Side-chain swaps in a nanobody against a DUF448 domain-containing protein

The target was a DUF448 domain-containing protein from Actinomycetota.

Target sequence: MAALVIRTCIGCRKRACAAQLVRVATVTRGGAMFAVPDVARRLPGRGAWLHSDLSCLALAERRRVFGRALGCIGPIDIGPIQEHYATQHVVTQHG

Starting nanobody, numbered sequentially along the chain: QVQLQESGGGLVQAGGSLRLSCAASGSIADVLMATWYRQAPGKQREWVATMIKSGGTKYASSVEGRFTLSRDNAKNTVYLQMNSLKPEDTAVYYCNLFTLRGSYWGQGTQVTVSS

The predicted pose of the binder on its target:
Amino acid sequence: MAALVIRTCIGCRKRACAAQLVRVATVTRGGAMFAVPDVARRLPGRGAWLHSDLSCLALAERRRVFGRALGCIGPIDIGPIQEHYATQHVVTQHG
Amino acid sequence: QVQLQESGGGLVQAGGSLRLSCAASGSIADVLMATWYRQAPGKQREWVATMIKSGGTKYASSVEGRFTLSRDNAKNTVYLQMNSLKPEDTAVYYCNLFTLRGSYWGQGTQVTVSS
């Protein structure tokens, strides 16, 4: 068994096994930056990690941490992450 | 696998309009972002417009106000309405669909705008 990978959720700031977190990455289209879910864990660049919990998404949004966590200067569109959480029927699952 | 077919290109006079279609072989309900790019001969590929799943859109400054993205989930198709066309819009236009499982490209459709 490979060693467990532990990451910090950017919403609630608690540590969790990466397997239980959503990796968030950036994609650029025409100079606009988008935060997208990286389900296959294959997108390049600095990632951020977030529980599958709507409360963790809300914390990350309110604190405006996506730009800093992803290493982006300037505005970042989090629409793709918001849609991912809305369509996945996410449940609170961190502690 | 999703397969994409662009269509709707052709020859048009400056000031004219075209509607490009990007038809997918499967459902586009799970597409996170749909993007059009274009490439003129001898130039690098240029971003044109992006639509996110919720319907929000962004446009390159060179096309804003003239081009409009839309989609029809029932037809599994994304559209690019191009109005007030200029010779500098001449290019091959490519559709890209970004999904949870990967990124898919069509083969492109030629748009030629004569003065």

All structures, and every verdict on whether a swap helped binding, hurt it or left it alone, were computed rather than measured.

The first trial, p.Thr35Asp/p.Thr50Met/p.Lys58Thr, ranked worse than the starting design. In the original binder, Thr35 in CDR1 hydrogen-bonded to the target's Arg29, and Thr50 in CDR2 lay against the same arginine. Lys58, also in CDR2, touched the target's Ala32 and Phe34 and formed a salt bridge with its Asp77. Threonine could not have kept that charge pair, but the variant had no reliable pose, and no single swap could be blamed.

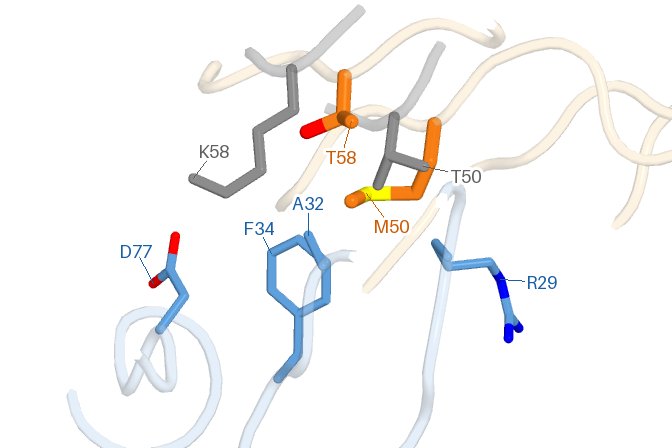
Binder swaps p.Lys58Thr and p.Thr50Met near the target's Arg29, Ala32, Phe34 and Asp77, with old side chains gray, new ones orange and target residues blue. Here and below, any dashes link polar atoms that lie close in one sampled model; the text follows the consensus of the predictions, so the two can differ.

With p.Met33Ile/p.Thr50Met/p.Leu100Ala, predicted binding was reduced relative to the start. The binder's Met33 in CDR1 had reached the target's Val27, Arg29, Phe34 and Pro80, while Leu100 in CDR3 had covered Pro37 and His84. Shorter side chains may have left these surfaces exposed, though the new complex was too uncertain to show it.

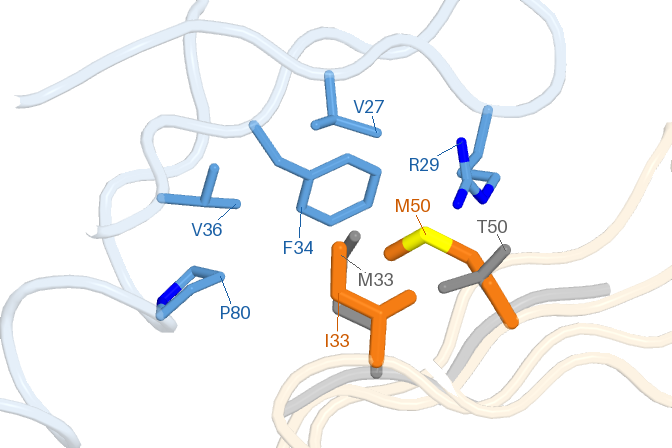
Swaps p.Met33Ile and p.Thr50Met, overlaid on the earlier pose, near the target's Val27, Arg29, Phe34, Val36 and Pro80.

The combination p.Met33Lys/p.Asn96Lys/p.Leu100Glu was predicted to bind more weakly than the start. It put charges at two hydrophobic contact positions, and a lysine where Asn96 in CDR3 had grazed the target's Arg29. Burial of charge and repulsion from the arginine were both plausible costs, but no dependable pose emerged.

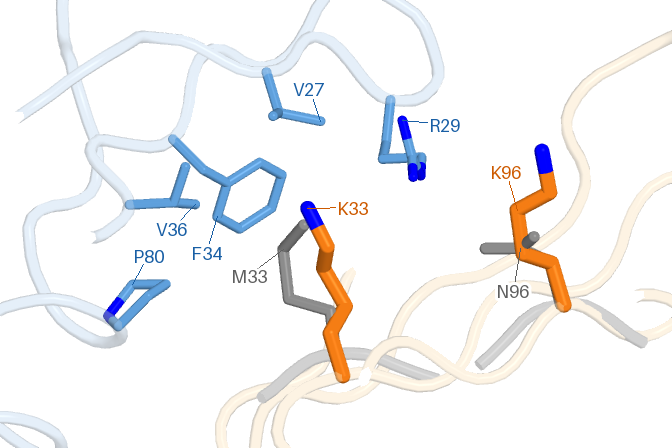
Swaps p.Met33Lys and p.Asn96Lys, overlaid on the earlier pose, near the target's Val27, Arg29, Phe34, Val36 and Pro80.

The single swap p.Lys53Arg left predicted binding essentially unchanged. Lys53 in CDR2 had rested against Glu83 on a target helix. Arginine made a backbone hydrogen bond with Glu83 and a hydrogen bond to Thr87, and the binder's Leu100 picked up the target's Val39. These extra contacts brought no clear benefit, so the start remained the running best.

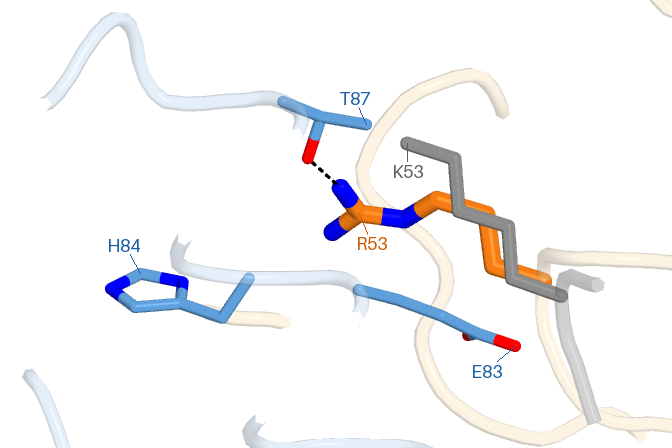
Swap p.Lys53Arg beside the target's Glu83, His84 and Thr87.

Next, p.Asp30Ile/p.Met33Phe/p.Ile52Leu improved predicted binding and became the running best. Phe33 kept methionine's contacts with the target's Val27, Phe34 and Pro80 and exchanged Arg29 for Val36, giving the ring wholly nonpolar partners. Ile30 in CDR1 only brushed the target's Thr87, where aspartate had made no lasting contact. Leu52 in CDR2 held the target's Phe34 but gave up Gly79 and Pro80.

Elsewhere, the binder's Leu100 gained Val39, its framework residues Tyr37 and Trp47 lost their contacts with Arg29, and its Ser54 drew back from Glu83. A better-filled hydrophobic patch may have outweighed these losses, but the credit belonged to the three swaps together.

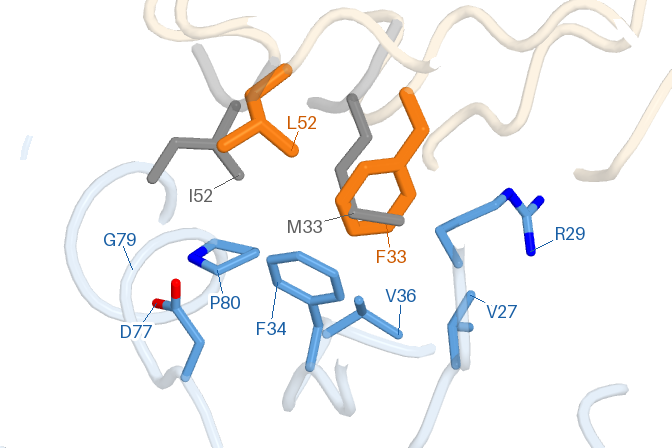
Swaps p.Met33Phe and p.Ile52Leu near the target's Val27, Arg29, Phe34, Val36, Asp77, Gly79 and Pro80.

On that design, p.Phe33Val ranked far worse. The variant could not be placed on the target with confidence. Valine was probably too short to span the surface from the target's strand residues Val27, Phe34 and Val36 to Pro80 on the helix, suggesting that hydrophobicity alone was not enough here.

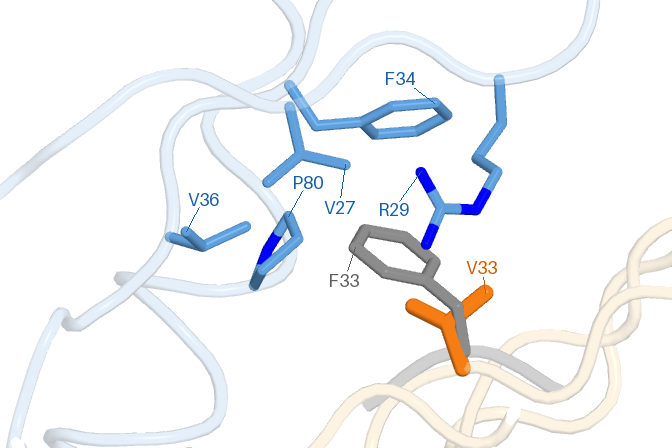
Swap p.Phe33Val, overlaid on the earlier pose, near the target's Val27, Arg29, Phe34, Val36 and Pro80.

The swap p.Asn96Glu was predicted to strengthen binding and was carried forward. In the running best, the binder's Asn96 had hydrogen-bonded to the target's Arg29, and glutamate turned that contact into a salt bridge. The binder's Thr35 lost its own hydrogen bond to the arginine, but a partner of opposite charge apparently more than compensated.

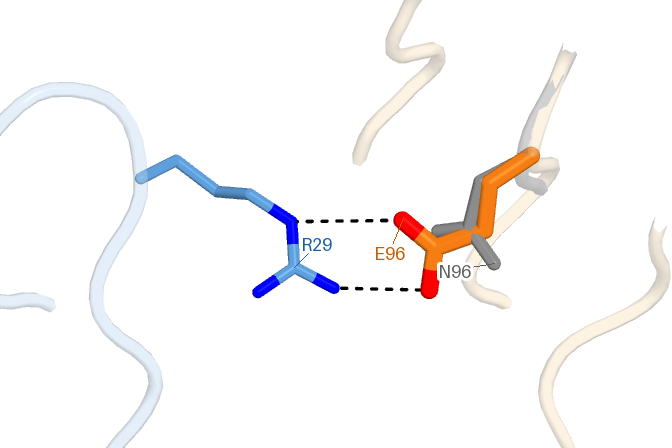
Swap p.Asn96Glu beside the target's Arg29.

Predicted binding fell sharply with p.Leu32Trp. Leu32 in CDR1 had sat against the target's Val36 and Pro37. Tryptophan kept Pro37, lost Val36 and extended to Pro80, Glu83 and His84 on the helix. The bulky ring may have fitted poorly between strand and helix despite touching more of the target.

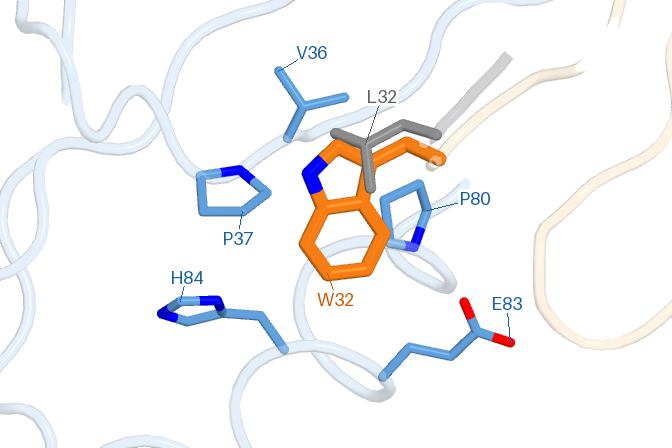
Swap p.Leu32Trp among the target's Val36, Pro37, Pro80, Glu83 and His84.

Tried on the current running best, p.Lys53Arg ranked better and was kept. The binder's Lys53 had by now only a glancing contact with the target's Glu83, whereas arginine lay against it and hydrogen-bonded to Thr87. The same swap had been neutral in the starting design. It may have mattered more once the intervening swaps had loosened lysine's hold on the helix.

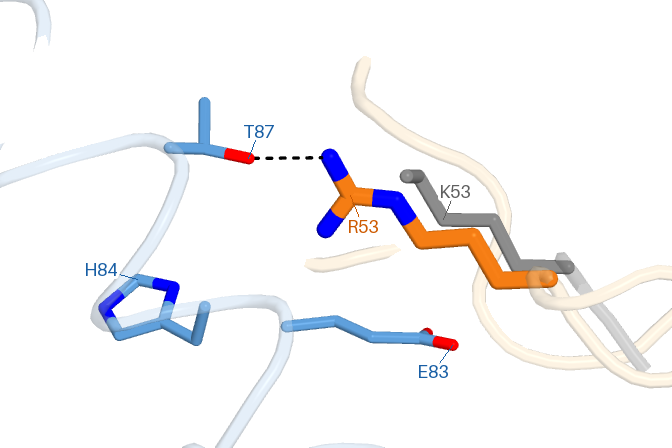
Swap p.Lys53Arg near the target's Glu83, His84 and Thr87.

The reversion p.Leu52Ile was far inferior by the score to the new running best. Both binder side chains touched the target's Phe34, so the contacts did not explain the drop. Isoleucine branches closer to the backbone, which may have suited the remodelled interface less well.

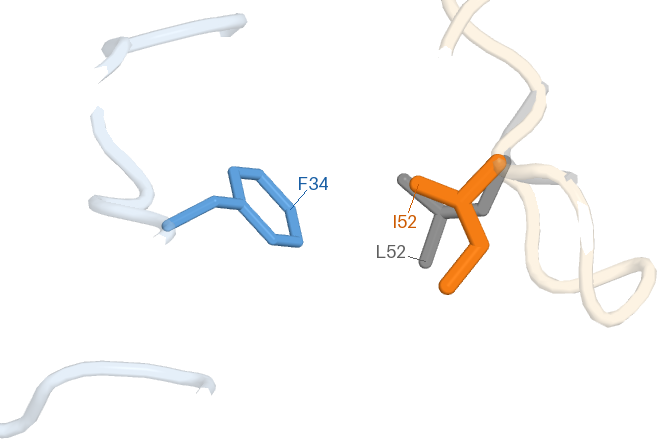
Swap p.Leu52Ile against the target's Phe34.

The trial of p.Ile30Val/p.Phe33Gly/p.Arg101Glu ranked far worse. No trustworthy pose was found. The binder's Ile30 had been marginal to the interface, and Arg101 in CDR3 had no steady target partner. Removing the Phe33 ring was the likeliest cause, given the earlier valine result, although this trial did not isolate it.

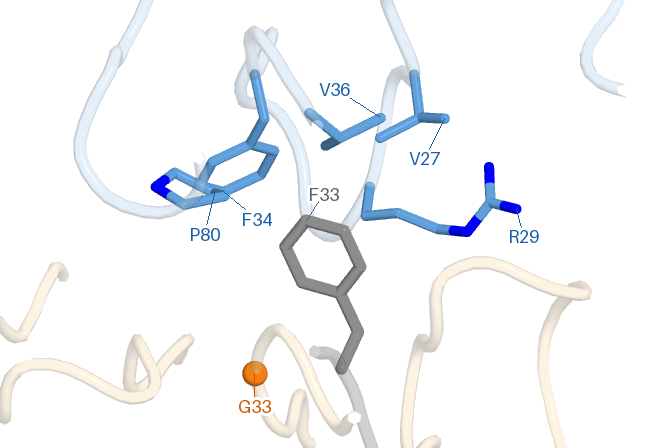
Swap p.Phe33Gly, overlaid on the earlier pose, near the target's Val27, Arg29, Phe34, Val36 and Pro80.

Introducing p.Arg53Tyr was predicted to weaken binding greatly. Tyrosine stayed against the target's Glu83 but lacked the positive charge and the hydrogen bond to Thr87. The binder's Phe33 lost Val36 and Pro80 and met Arg29 instead, its Leu32 also lost Val36, and its Thr50 gained Phe34. Arginine's hold on the helix may therefore have helped keep the hydrophobic contacts seated.

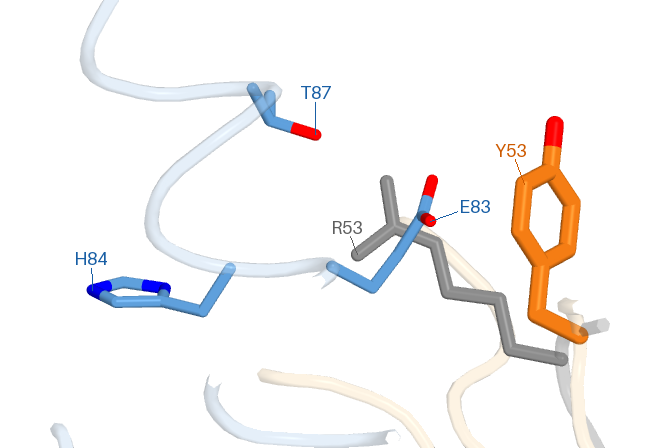
Swap p.Arg53Tyr near the target's Glu83, His84 and Thr87.

For p.Ser54Leu, predicted binding was reduced. Ser54 in CDR2 had only skimmed the target's Glu83. Leucine made fuller contact with it, and the binder's Arg53 settled against Thr87. Crowding a carboxylate with a nonpolar group may have cost more than the added contact returned.

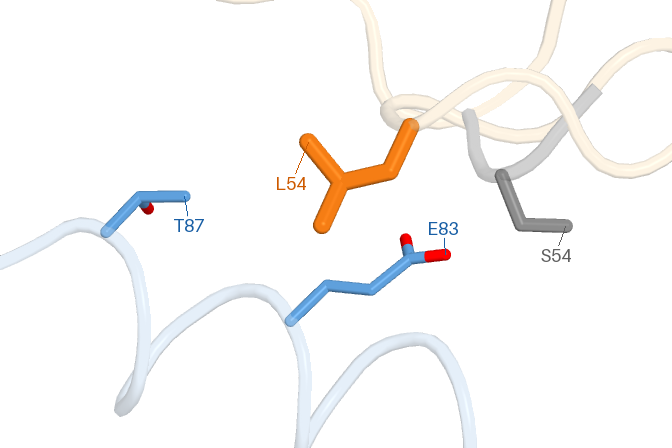
Swap p.Ser54Leu near the target's Glu83 and Thr87.

The variant p.Phe33Ile/p.Thr35Asn/p.Arg53Trp was predicted to bind much more weakly. Ile33 touched the target's Arg29 and Phe34 but missed Val27, Val36 and Pro80. Asn35 moved against Arg29, which the binder's Thr50 no longer reached. Trp53 hydrogen-bonded to Glu83 but not to Thr87. The losses at positions 33 and 53 echoed earlier trials, though their shares could not be separated.

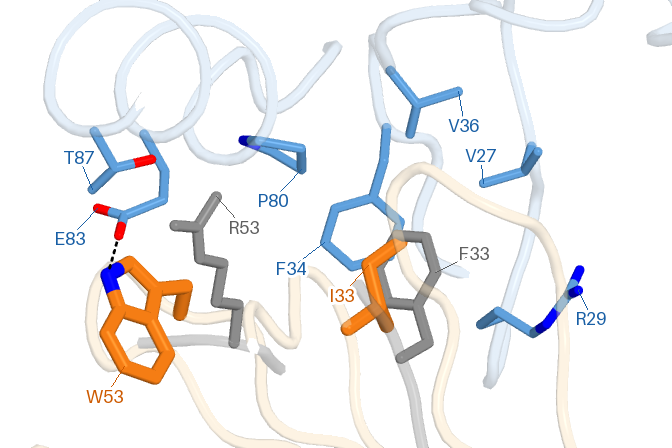
Swaps p.Phe33Ile and p.Arg53Trp near the target's Val27, Arg29, Phe34, Val36, Pro80, Glu83 and Thr87.

With p.Glu96Trp, the design ranked far below the running best. The swap removed the charge that had paired with the target's Arg29 and put a large ring in its place. The resulting pose was too uncertain to distinguish crowding from loss of the salt bridge.

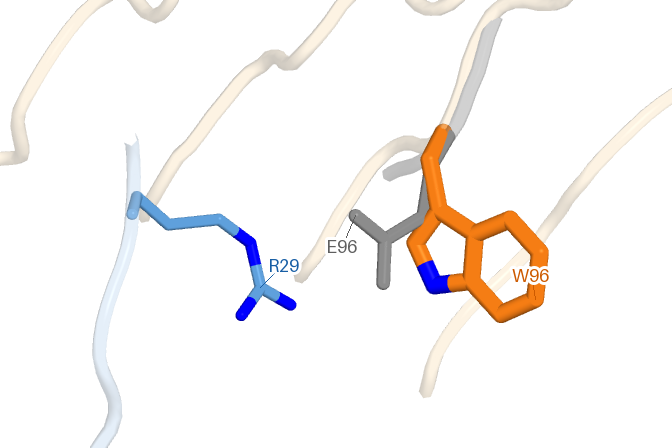
Swap p.Glu96Trp, overlaid on the earlier pose, beside the target's Arg29.

Predicted binding was greatly reduced by p.Thr35Val. The binder's Thr35 had been in only faint contact with the target's Arg29, and valine pressed closer. The binder's Tyr37 regained its hydrogen bond to Arg29 and Phe98 gained Val36, while Thr50 lost Arg29. These shifts did not readily explain so large a drop, though a methyl in place of a hydroxyl may have disturbed the arginine's polar surroundings.

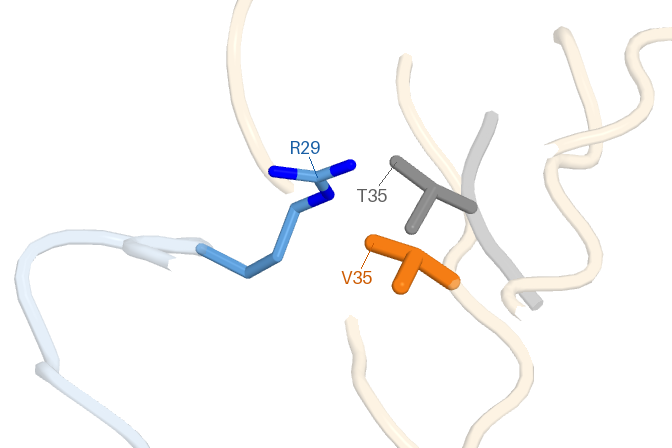
Swap p.Thr35Val beside the target's Arg29.

The best design overall carried p.Asp30Ile/p.Met33Phe/p.Ile52Leu/p.Lys53Arg/p.Asn96Glu. It ranked far better than the start, and its predicted interface was moderately confident.

Final nanobody: QVQLQESGGGLVQAGGSLRLSCAASGSIAIVLFATWYRQAPGKQREWVATMLRSGGTKYASSVEGRFTLSRDNAKNTVYLQMNSLKPEDTAVYYCELFTLRGSYWGQGTQVTVSS

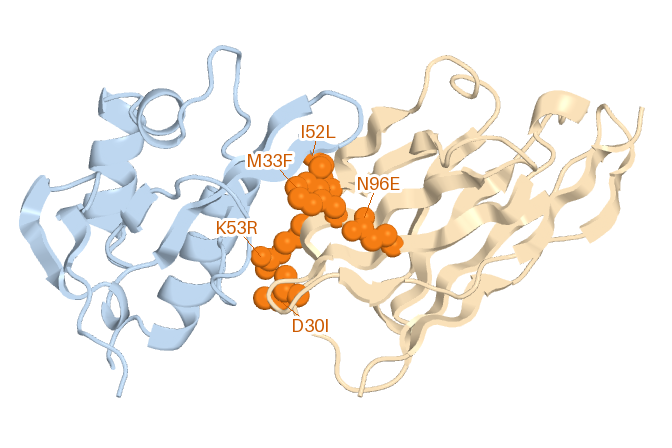
The whole final complex, with the target pale blue, the binder pale orange and side chains that differ from the start as orange spheres.

The predictions favored a closely fitted hydrophobic center, with binder Phe33 spanning the target's Val27, Phe34, Val36 and Pro80, Leu32 on Val36 and Pro37, and Leu52 on Phe34. Binder Phe98 covered Val27 and Leu43, and Leu100 covered Pro37, Val39 and His84, though neither was varied alone. Around this center, the models preferred an acid at binder position 96 to pair with the target's Arg29, and arginine at 53 to lie along Glu83 and hydrogen-bond to Thr87. Small polar residues fared best at binder positions 35 and 54, namely threonine and serine.

The predictions argued against shrinking binder position 33, placing bulky aromatics at 32, 53 or 96, returning to isoleucine at 52, and making 35 or 54 nonpolar. Additional contacts alone were a poor guide, since side-chain shape and charge appeared to matter more.